# A nanobody against a Cellvibrionales cold-shock protein

The starting design is a nanobody (VHH) that rests all three CDR loops on a Cellvibrionales cold-shock protein, or possibly one domain of it. All structures and binding effects here are computed, not measured.

Target: MNLSNVSFSLPRRRKAAEGREIGTVKWFSGSKGFGFITRDNGEEIFVHFRSMQKDSKRLGPGLDVEYAIVEGDKGPEAADVVVV

Starting binder: QVQLQESGGGLEQPGGSLRLSCATSGVTSNLLGIGWYRQAPGKQRELVATFGIDDEIYYADFVEGRFTISRDNAKNTVYLQMNGLRPEDTAVYYCHALQLRPDVWGTTDYWGQGTQVTVSS

Backbone model:
């Protein structure tokens, strides 16, 4: 049995496009221009406001987002973030 | 370091009201949010309401306008006014603070001990 396939993931999971992930916004501030997303593995990933489309749906705790991962100065960052 | 102490829980009837208080200390300029989560037996802890930065406020959808978060900075206290209580609001309510970690992209969660709210018919 492949233990990597045993999961208690929520049923709302959508399959992300290749090379992307789906996570849930933990915190975001429009005034400060950044936030954090909780990944499925429980880790956090940084998101800058410029990684979102202008006039996109406002990020808030609990929203699901799809994103790519890029390497930033202090570790991985979410890029090309779309509310899903 | 951040310390949080809840009070004000208790037993109420459906439709009733309670006001929760969270005494705070050790809050720094790195604070990203402060507010309330709850956890019912057998369920995951879930956000109820929180302040963000610059007076931003977020409420979970299930609040449906029944709860109001507020604070008194002179008293270092955050409140949750709970009106229109329902049996499904029965849970332990936790004060929560979220702090930015300046050395990495990350956050630290701080939790109080919790206060029980029970709504019975």
């Amino acid at each position: 049995m492949n233990l990597s396939n045993v999961s208690f993931s929520l049923p709302r999971r959508r399959k992300a496009a290749e090379g992307r992930e789906i996570g849930t916004v933990k915190w975001f501030s429009g005034s400060k221009g950044f936030g954090f997303i909780t990944r499925d593995n429980g880790e956090e990933i940084f998101v800058h406001f410029r990684s979102m489309q202008k006039d996109s749906k406002r990020l808030g705790p609990g929203l699901d987002v799809e994103y790519a991962i890029v390497e930033g100065d202090k570790g991985p960052e979410a890029a090309d973030v779309v509310v899903v | 370091q951040v310390q949080l102490q809840e009070s004000g829980g208790g037993l109420e009837q459906p439709g009733g009201s309670l006001r929760l208080s969270c005494a705070t200390s050790g809050v720094t300029s790195n604070l990203l949010g402060i507010g309330w989560y709850r956890q019912a037996p057998g369920k995951q802890r879930e956000l109820v309401a929180t302040f963000g930065i610059d007076d931003e406020i977020y409420y979970a959808d299930f609040v449906e306008g029944r709860f109001t978060i507020s604070r008194d900075n002179a008293k270092n206290t955050v409140y949750l006014q709970m009106n229109g209580l329902r049996p499904e609001d029965t849970a332990v309510y936790y004060c929560h603070a979220l702090q930015l970690r300046p050395d990495v992209w990350g956050t630290t969660d701080y939790w109080g001990q919790g206060t029980q709210v029970t709504v019975s018919s």

Numbering is sequential along each chain. Binder L32, I53 and L98 gather around target W27, while binder L47 and Y58 lie against target P61. CDR3 covers target F36 and F46 and reaches K26 and E44. Each step is compared with the baseline, the best design so far.

## Around target W27

Problem: Is the predicted effect of T107N, in CDR3, on affinity positive, negative, or null?

Solution: Negative. Binder T107 hydrogen-bonds to target K26 and E44 and packs on F36. The variant cannot be placed reliably, so its contacts are unknown, but threonine's compact, partly greasy shape may suit this spot.

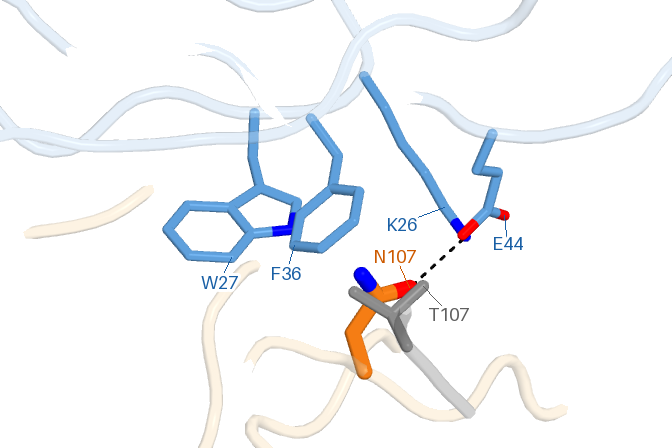
T107N beside target K26, W27, F36 and E44, with the old side chain gray, the new one orange and target residues blue. Only one of the repeated predictions is pictured each time, with dashes for its possible hydrogen bonds; some don't hold up in repeat predictions, and the text doesn't count them.

Problem: What happens to predicted binding with G52N, in CDR2?

Solution: It goes up, and G52N enters the baseline. Glycine only grazes target W27. Asparagine packs on it and hydrogen-bonds to both W27 and the F28 backbone, so its amide probably fills a gap lined with polar partners.

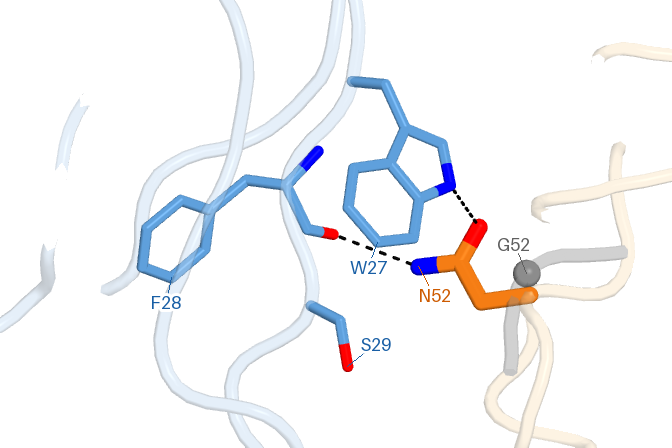
G52N near target W27, F28 and S29.

Problem: Claim: N52S/D109H and the baseline bind about equally. True or false?

Solution: False; the variant is predicted to bind far worse, and its placement is uncertain. It removes both the binder's new amide and the salt bridge from CDR3's D109 to target K26. Either loss could be responsible.

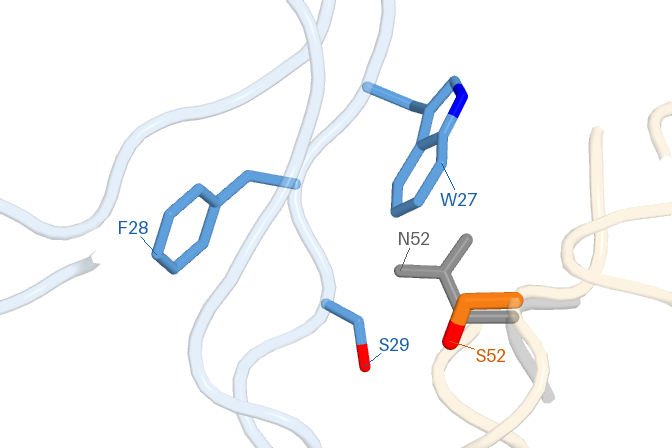
N52S near target W27, F28 and S29.

## CDR3 and CDR1 on the aromatic face

Problem: Would V104G/W105R, in CDR3, make the binder better?

Solution: Probably, yes; predicted binding improves, and both mutations are kept. Binder R105 packs on target F46 and K74 as tryptophan did, and adds hydrogen bonds to the K74 and P76 backbone. G104 brushes target F36 and F46, where valine had no lasting contact. The gain could come from either mutation.

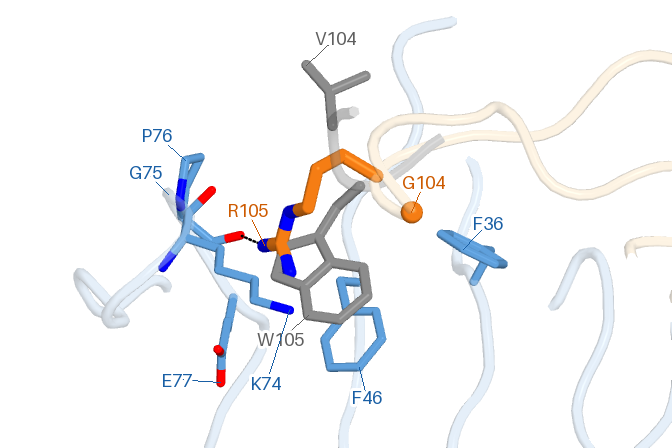
V104G/W105R near target F36, F46, K74 and P76.

Problem: How would binding shift if the binder took on L32I, in CDR1?

Solution: It is predicted not to shift, so the baseline stands. Isoleucine keeps leucine's packing and backbone hydrogen bond with target W27. Binder N52 loses its hydrogen bond to W27, at no evident cost.

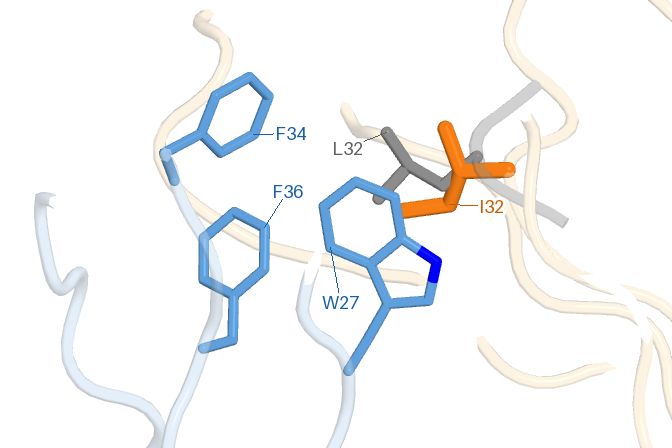
L32I near target W27, F34 and F36.

Problem: Is the computed effect of R105T/D109P on affinity positive, negative, or null?

Solution: Negative. Binder T105 gives up arginine's contacts with target F46, K74 and P76 and merely skims F36. Uncharged P109 loses the salt bridge to target K26. This step cannot separate the two losses.

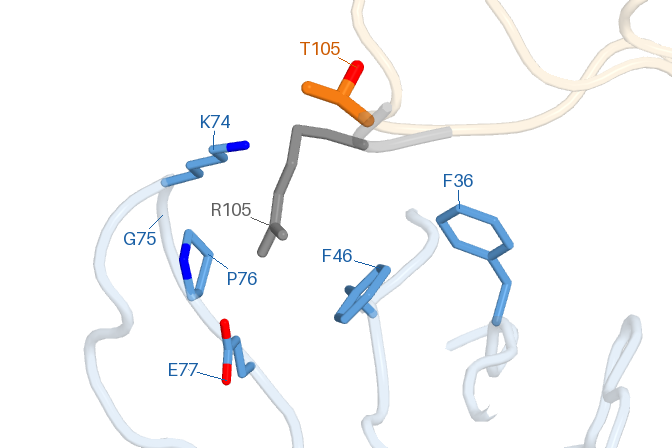
R105T near target F36, F46, K74 and P76.

Problem: What happens to modelled binding with G33A/D55G, in CDR1 and CDR2?

Solution: It goes up, and both mutations join the baseline. The contacts do not explain why: binder position 33 grazes target W27 before and after, and position 55 has no steady partner either way.

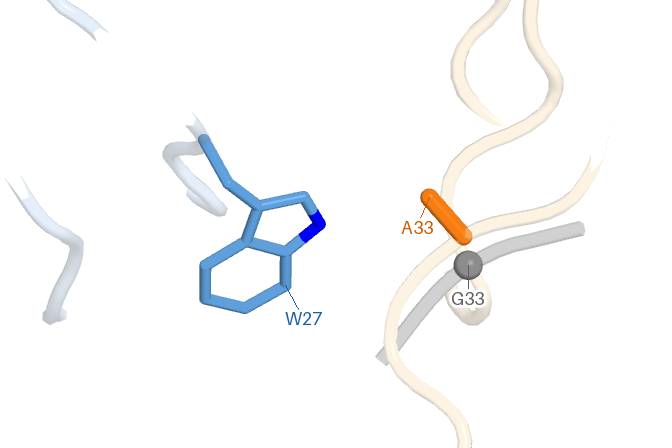
G33A beside target W27.

Problem: Claim: L100I/G104Y, in CDR3, binds about as well as the baseline. True or false?

Solution: True, by prediction, and neither mutation is kept. Binder I100 packs on target F34 and F36 just as leucine does. Y104 only brushes F36, so its large ring appears to add little.

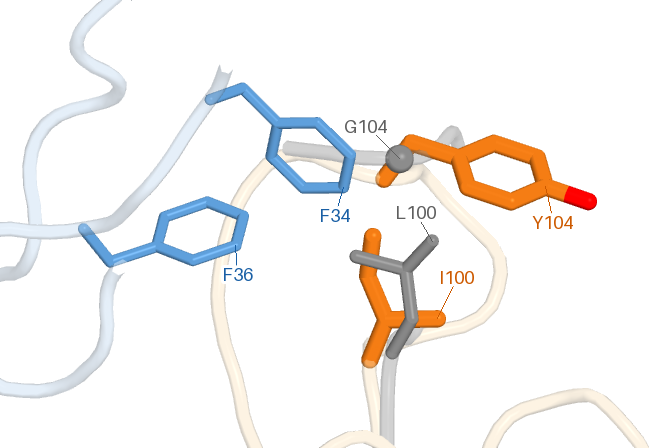
L100I/G104Y near target F34 and F36.

Problem: Would G106M/D109P, in CDR3, make the binder better?

Solution: Probably not; predicted binding looks worse. Binder M106, like glycine, makes only glancing contact with target F36 and E44, while P109 again forfeits the bridge to K26. That recurring loss is the likelier cause, though it is not tested alone.

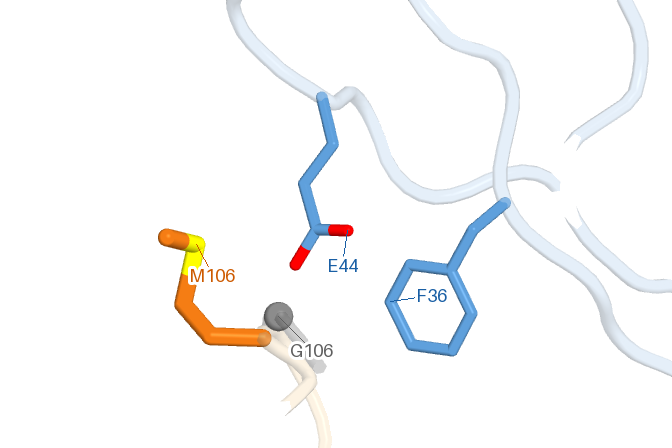
G106M near target F36 and E44.

Problem: How would binding shift if the binder took on L32V/R105A?

Solution: It is expected to stay about level, leaving the baseline unchanged. Binder V32 keeps both contacts with target W27, though N52 stops packing there. A105 loses arginine's packing and hydrogen bond at target K74. Those contacts therefore seem dispensable, which points toward D109P in the earlier R105T/D109P result.

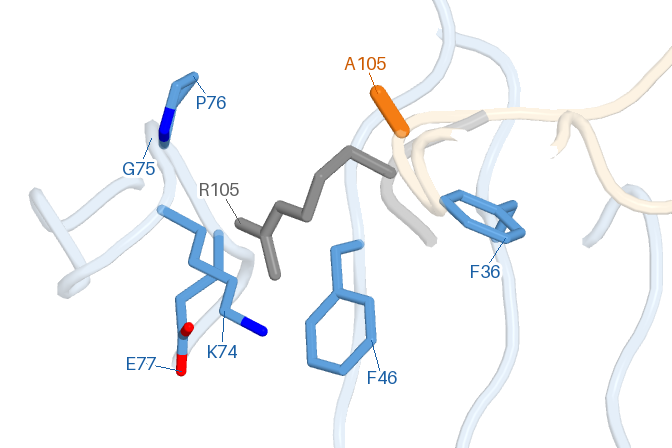
R105A near target F36, F46 and K74.

## CDR2 and the neighbors of target K26

Problem: Is the predicted effect of D54E, in CDR2, on affinity positive, negative, or null?

Solution: Negative. Binder D54 hydrogen-bonds to target S29. Glutamate keeps that bond, adds one to S31 and packs on target K32, but binder N52 loses its contacts with W27 and F28. The longer side chain may pull the loop away from more valuable partners.

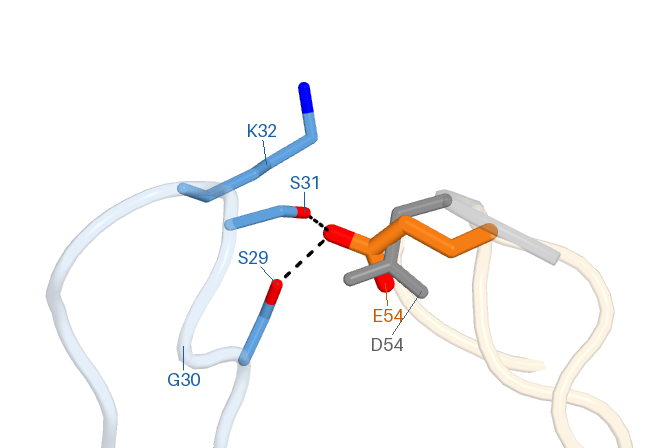
D54E near target S29, S31 and K32.

Problem: What happens to computed binding with L98T/D109G, in CDR3?

Solution: It goes down. Binder T98 leaves target W27 and only grazes K26, and G109 has no salt bridge. Binder T107 also loses its hydrogen bond to K26, and L100 comes off target F34. Weaker pairing with the lysine plausibly contributes.

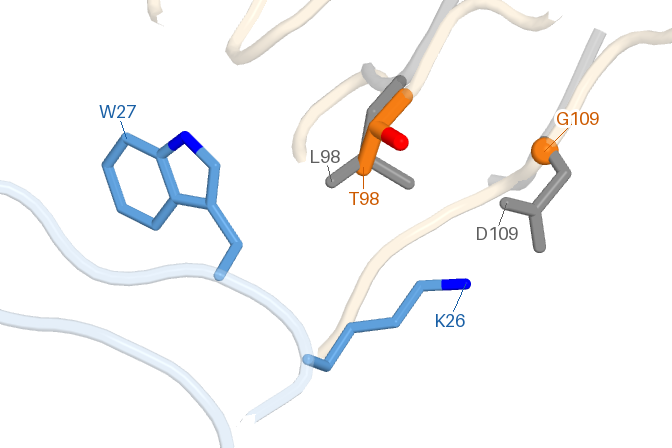
L98T/D109G near target K26 and W27.

Problem: Claim: E56I/T107E and the baseline bind about equally. True or false?

Solution: False; the variant is predicted to bind far worse. In CDR2, I56 loses only a faint contact with target R58. Binder E107 gains a salt bridge to target K26 and contacts with W27, but replaces threonine's hydrogen bonds to E44 with nearby like charge. The binder shifts, and its L32 and N52 lose hydrogen bonds to W27. Repulsion and added length at 107 are the likely culprits.

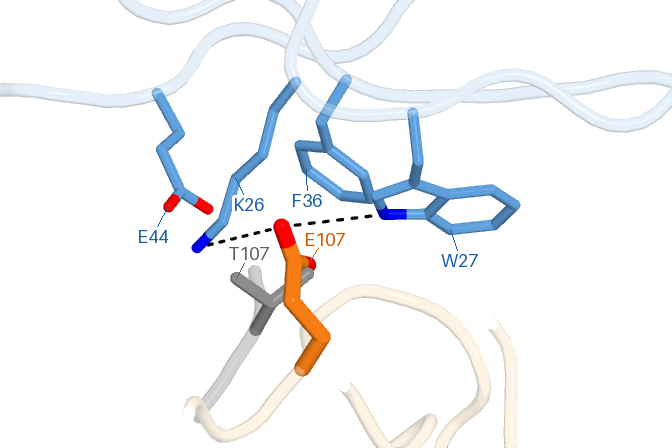
T107E near target K26, W27, F36 and E44.

Problem: Would Y58F/L98P make the binder better?

Solution: Probably not; predicted binding looks unchanged, and the baseline stays. In CDR2, binder F58 keeps tyrosine's packing on target P61 and extends it to target R58 and G60. Binder P98 loses contact with W27, and L100 with F34. These changes may cancel, or each may matter little.

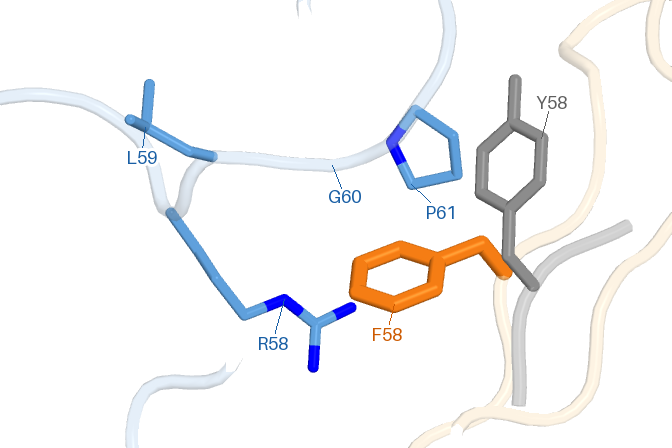
Y58F near target R58, G60 and P61.

Problem: How would binding shift if the binder took on L32V/D54S?

Solution: It is predicted to hold steady, so neither mutation is adopted. Binder S54 hydrogen-bonds to target S29 and S31, suggesting that a short polar group serves without a charge. V32 still packs on target W27 but loses its backbone hydrogen bond, and binder N52 loses its packing while keeping its hydrogen bonds.

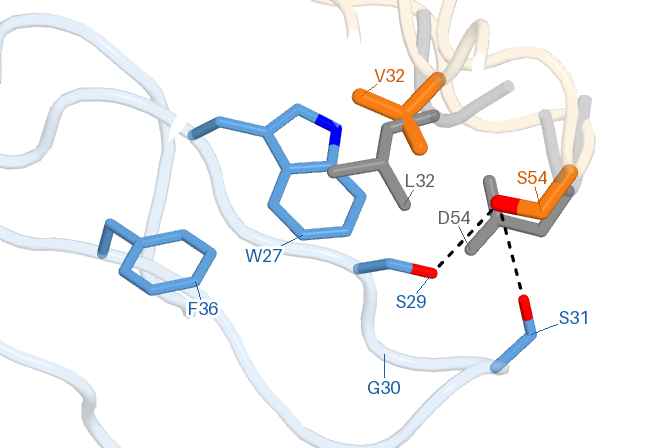
L32V/D54S near target W27, S29 and S31.

Problem: Is the modelled effect of L32M/N52M on affinity positive, negative, or null?

Solution: Negative. Binder M32 keeps its W27 contacts and also reaches target F36. M52 packs on W27 but cannot reproduce asparagine's hydrogen bonds to W27 and F28. Since position 32 tolerates other hydrophobic residues, the missing amide is the likelier cause.

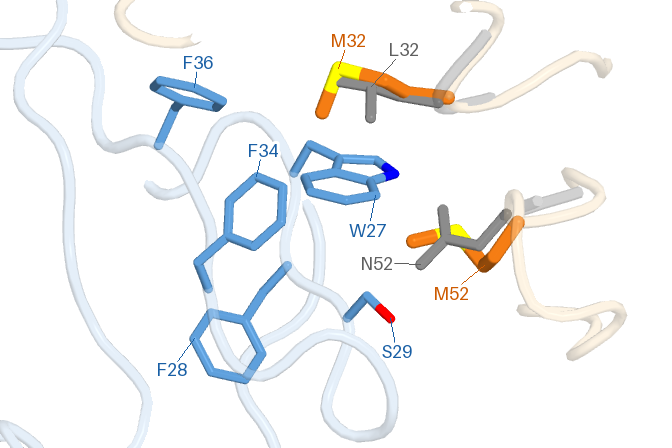
L32M/N52M near target W27, F28 and F36.

Problem: What happens to predicted binding with L32V/D54I?

Solution: It falls sharply. Binder V32 keeps its contacts with target W27, but I54 cannot hydrogen-bond to S29 and only skims it and S31. Binder N52 also loses its hold on W27 and F28. Because L32V appears in otherwise neutral variants, the greasy side chain in this polar spot is probably responsible.

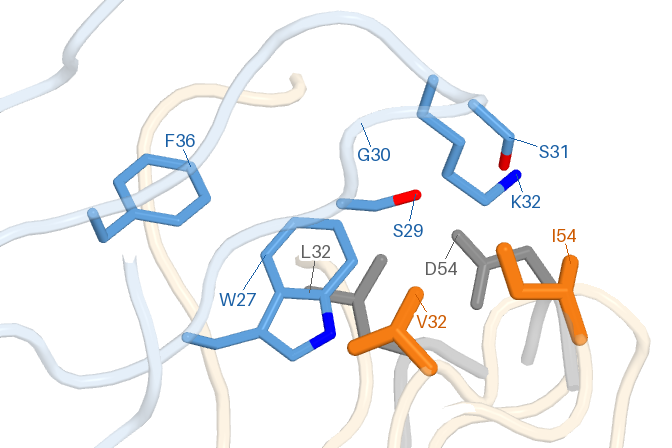
L32V/D54I near target W27, S29, S31 and K32.

## The whole interface

The best design carries G33A/G52N/D55G/V104G/W105R. It is predicted to bind far better than the start, with moderate confidence in the modelled interface.

Final binder: QVQLQESGGGLEQPGGSLRLSCATSGVTSNLLAIGWYRQAPGKQRELVATFNIDGEIYYADFVEGRFTISRDNAKNTVYLQMNGLRPEDTAVYYCHALQLRPDGRGTTDYWGQGTQVTVSS

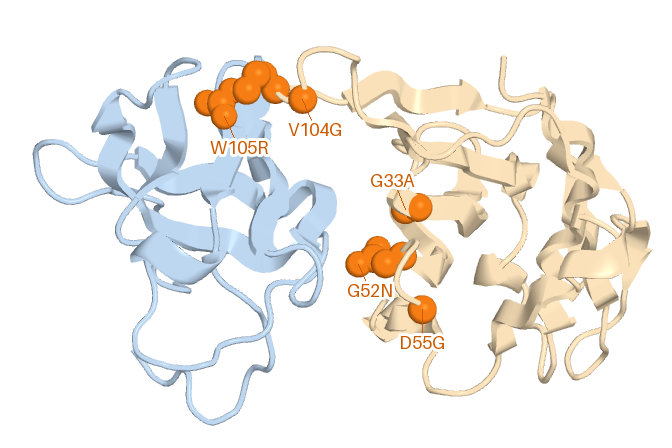
The final complex, with the target pale blue, the binder pale orange and side chains that differ from the start as orange spheres.

The predictions favor a binder that surrounds target W27 with both packing and hydrogen bonds. That means asparagine at binder position 52, reaching W27 and the F28 backbone, and an aliphatic residue at 32. Leucine or isoleucine at binder 100 covers target F34 and F36, and an aromatic ring at binder 58 covers P61. Binder 105 appears more forgiving.

At the polar edges, the predictions favor a short hydrogen-bonding residue at binder 54, facing target S29, and threonine at 107, between target K26 and E44. They also favor aspartate at 109 for K26: every variant lacking it fares worse, although each carries a second mutation. They disfavor a longer or greasy residue at 54, an acid beside target E44, and new contacts that cost N52 its hold on both W27 and F28.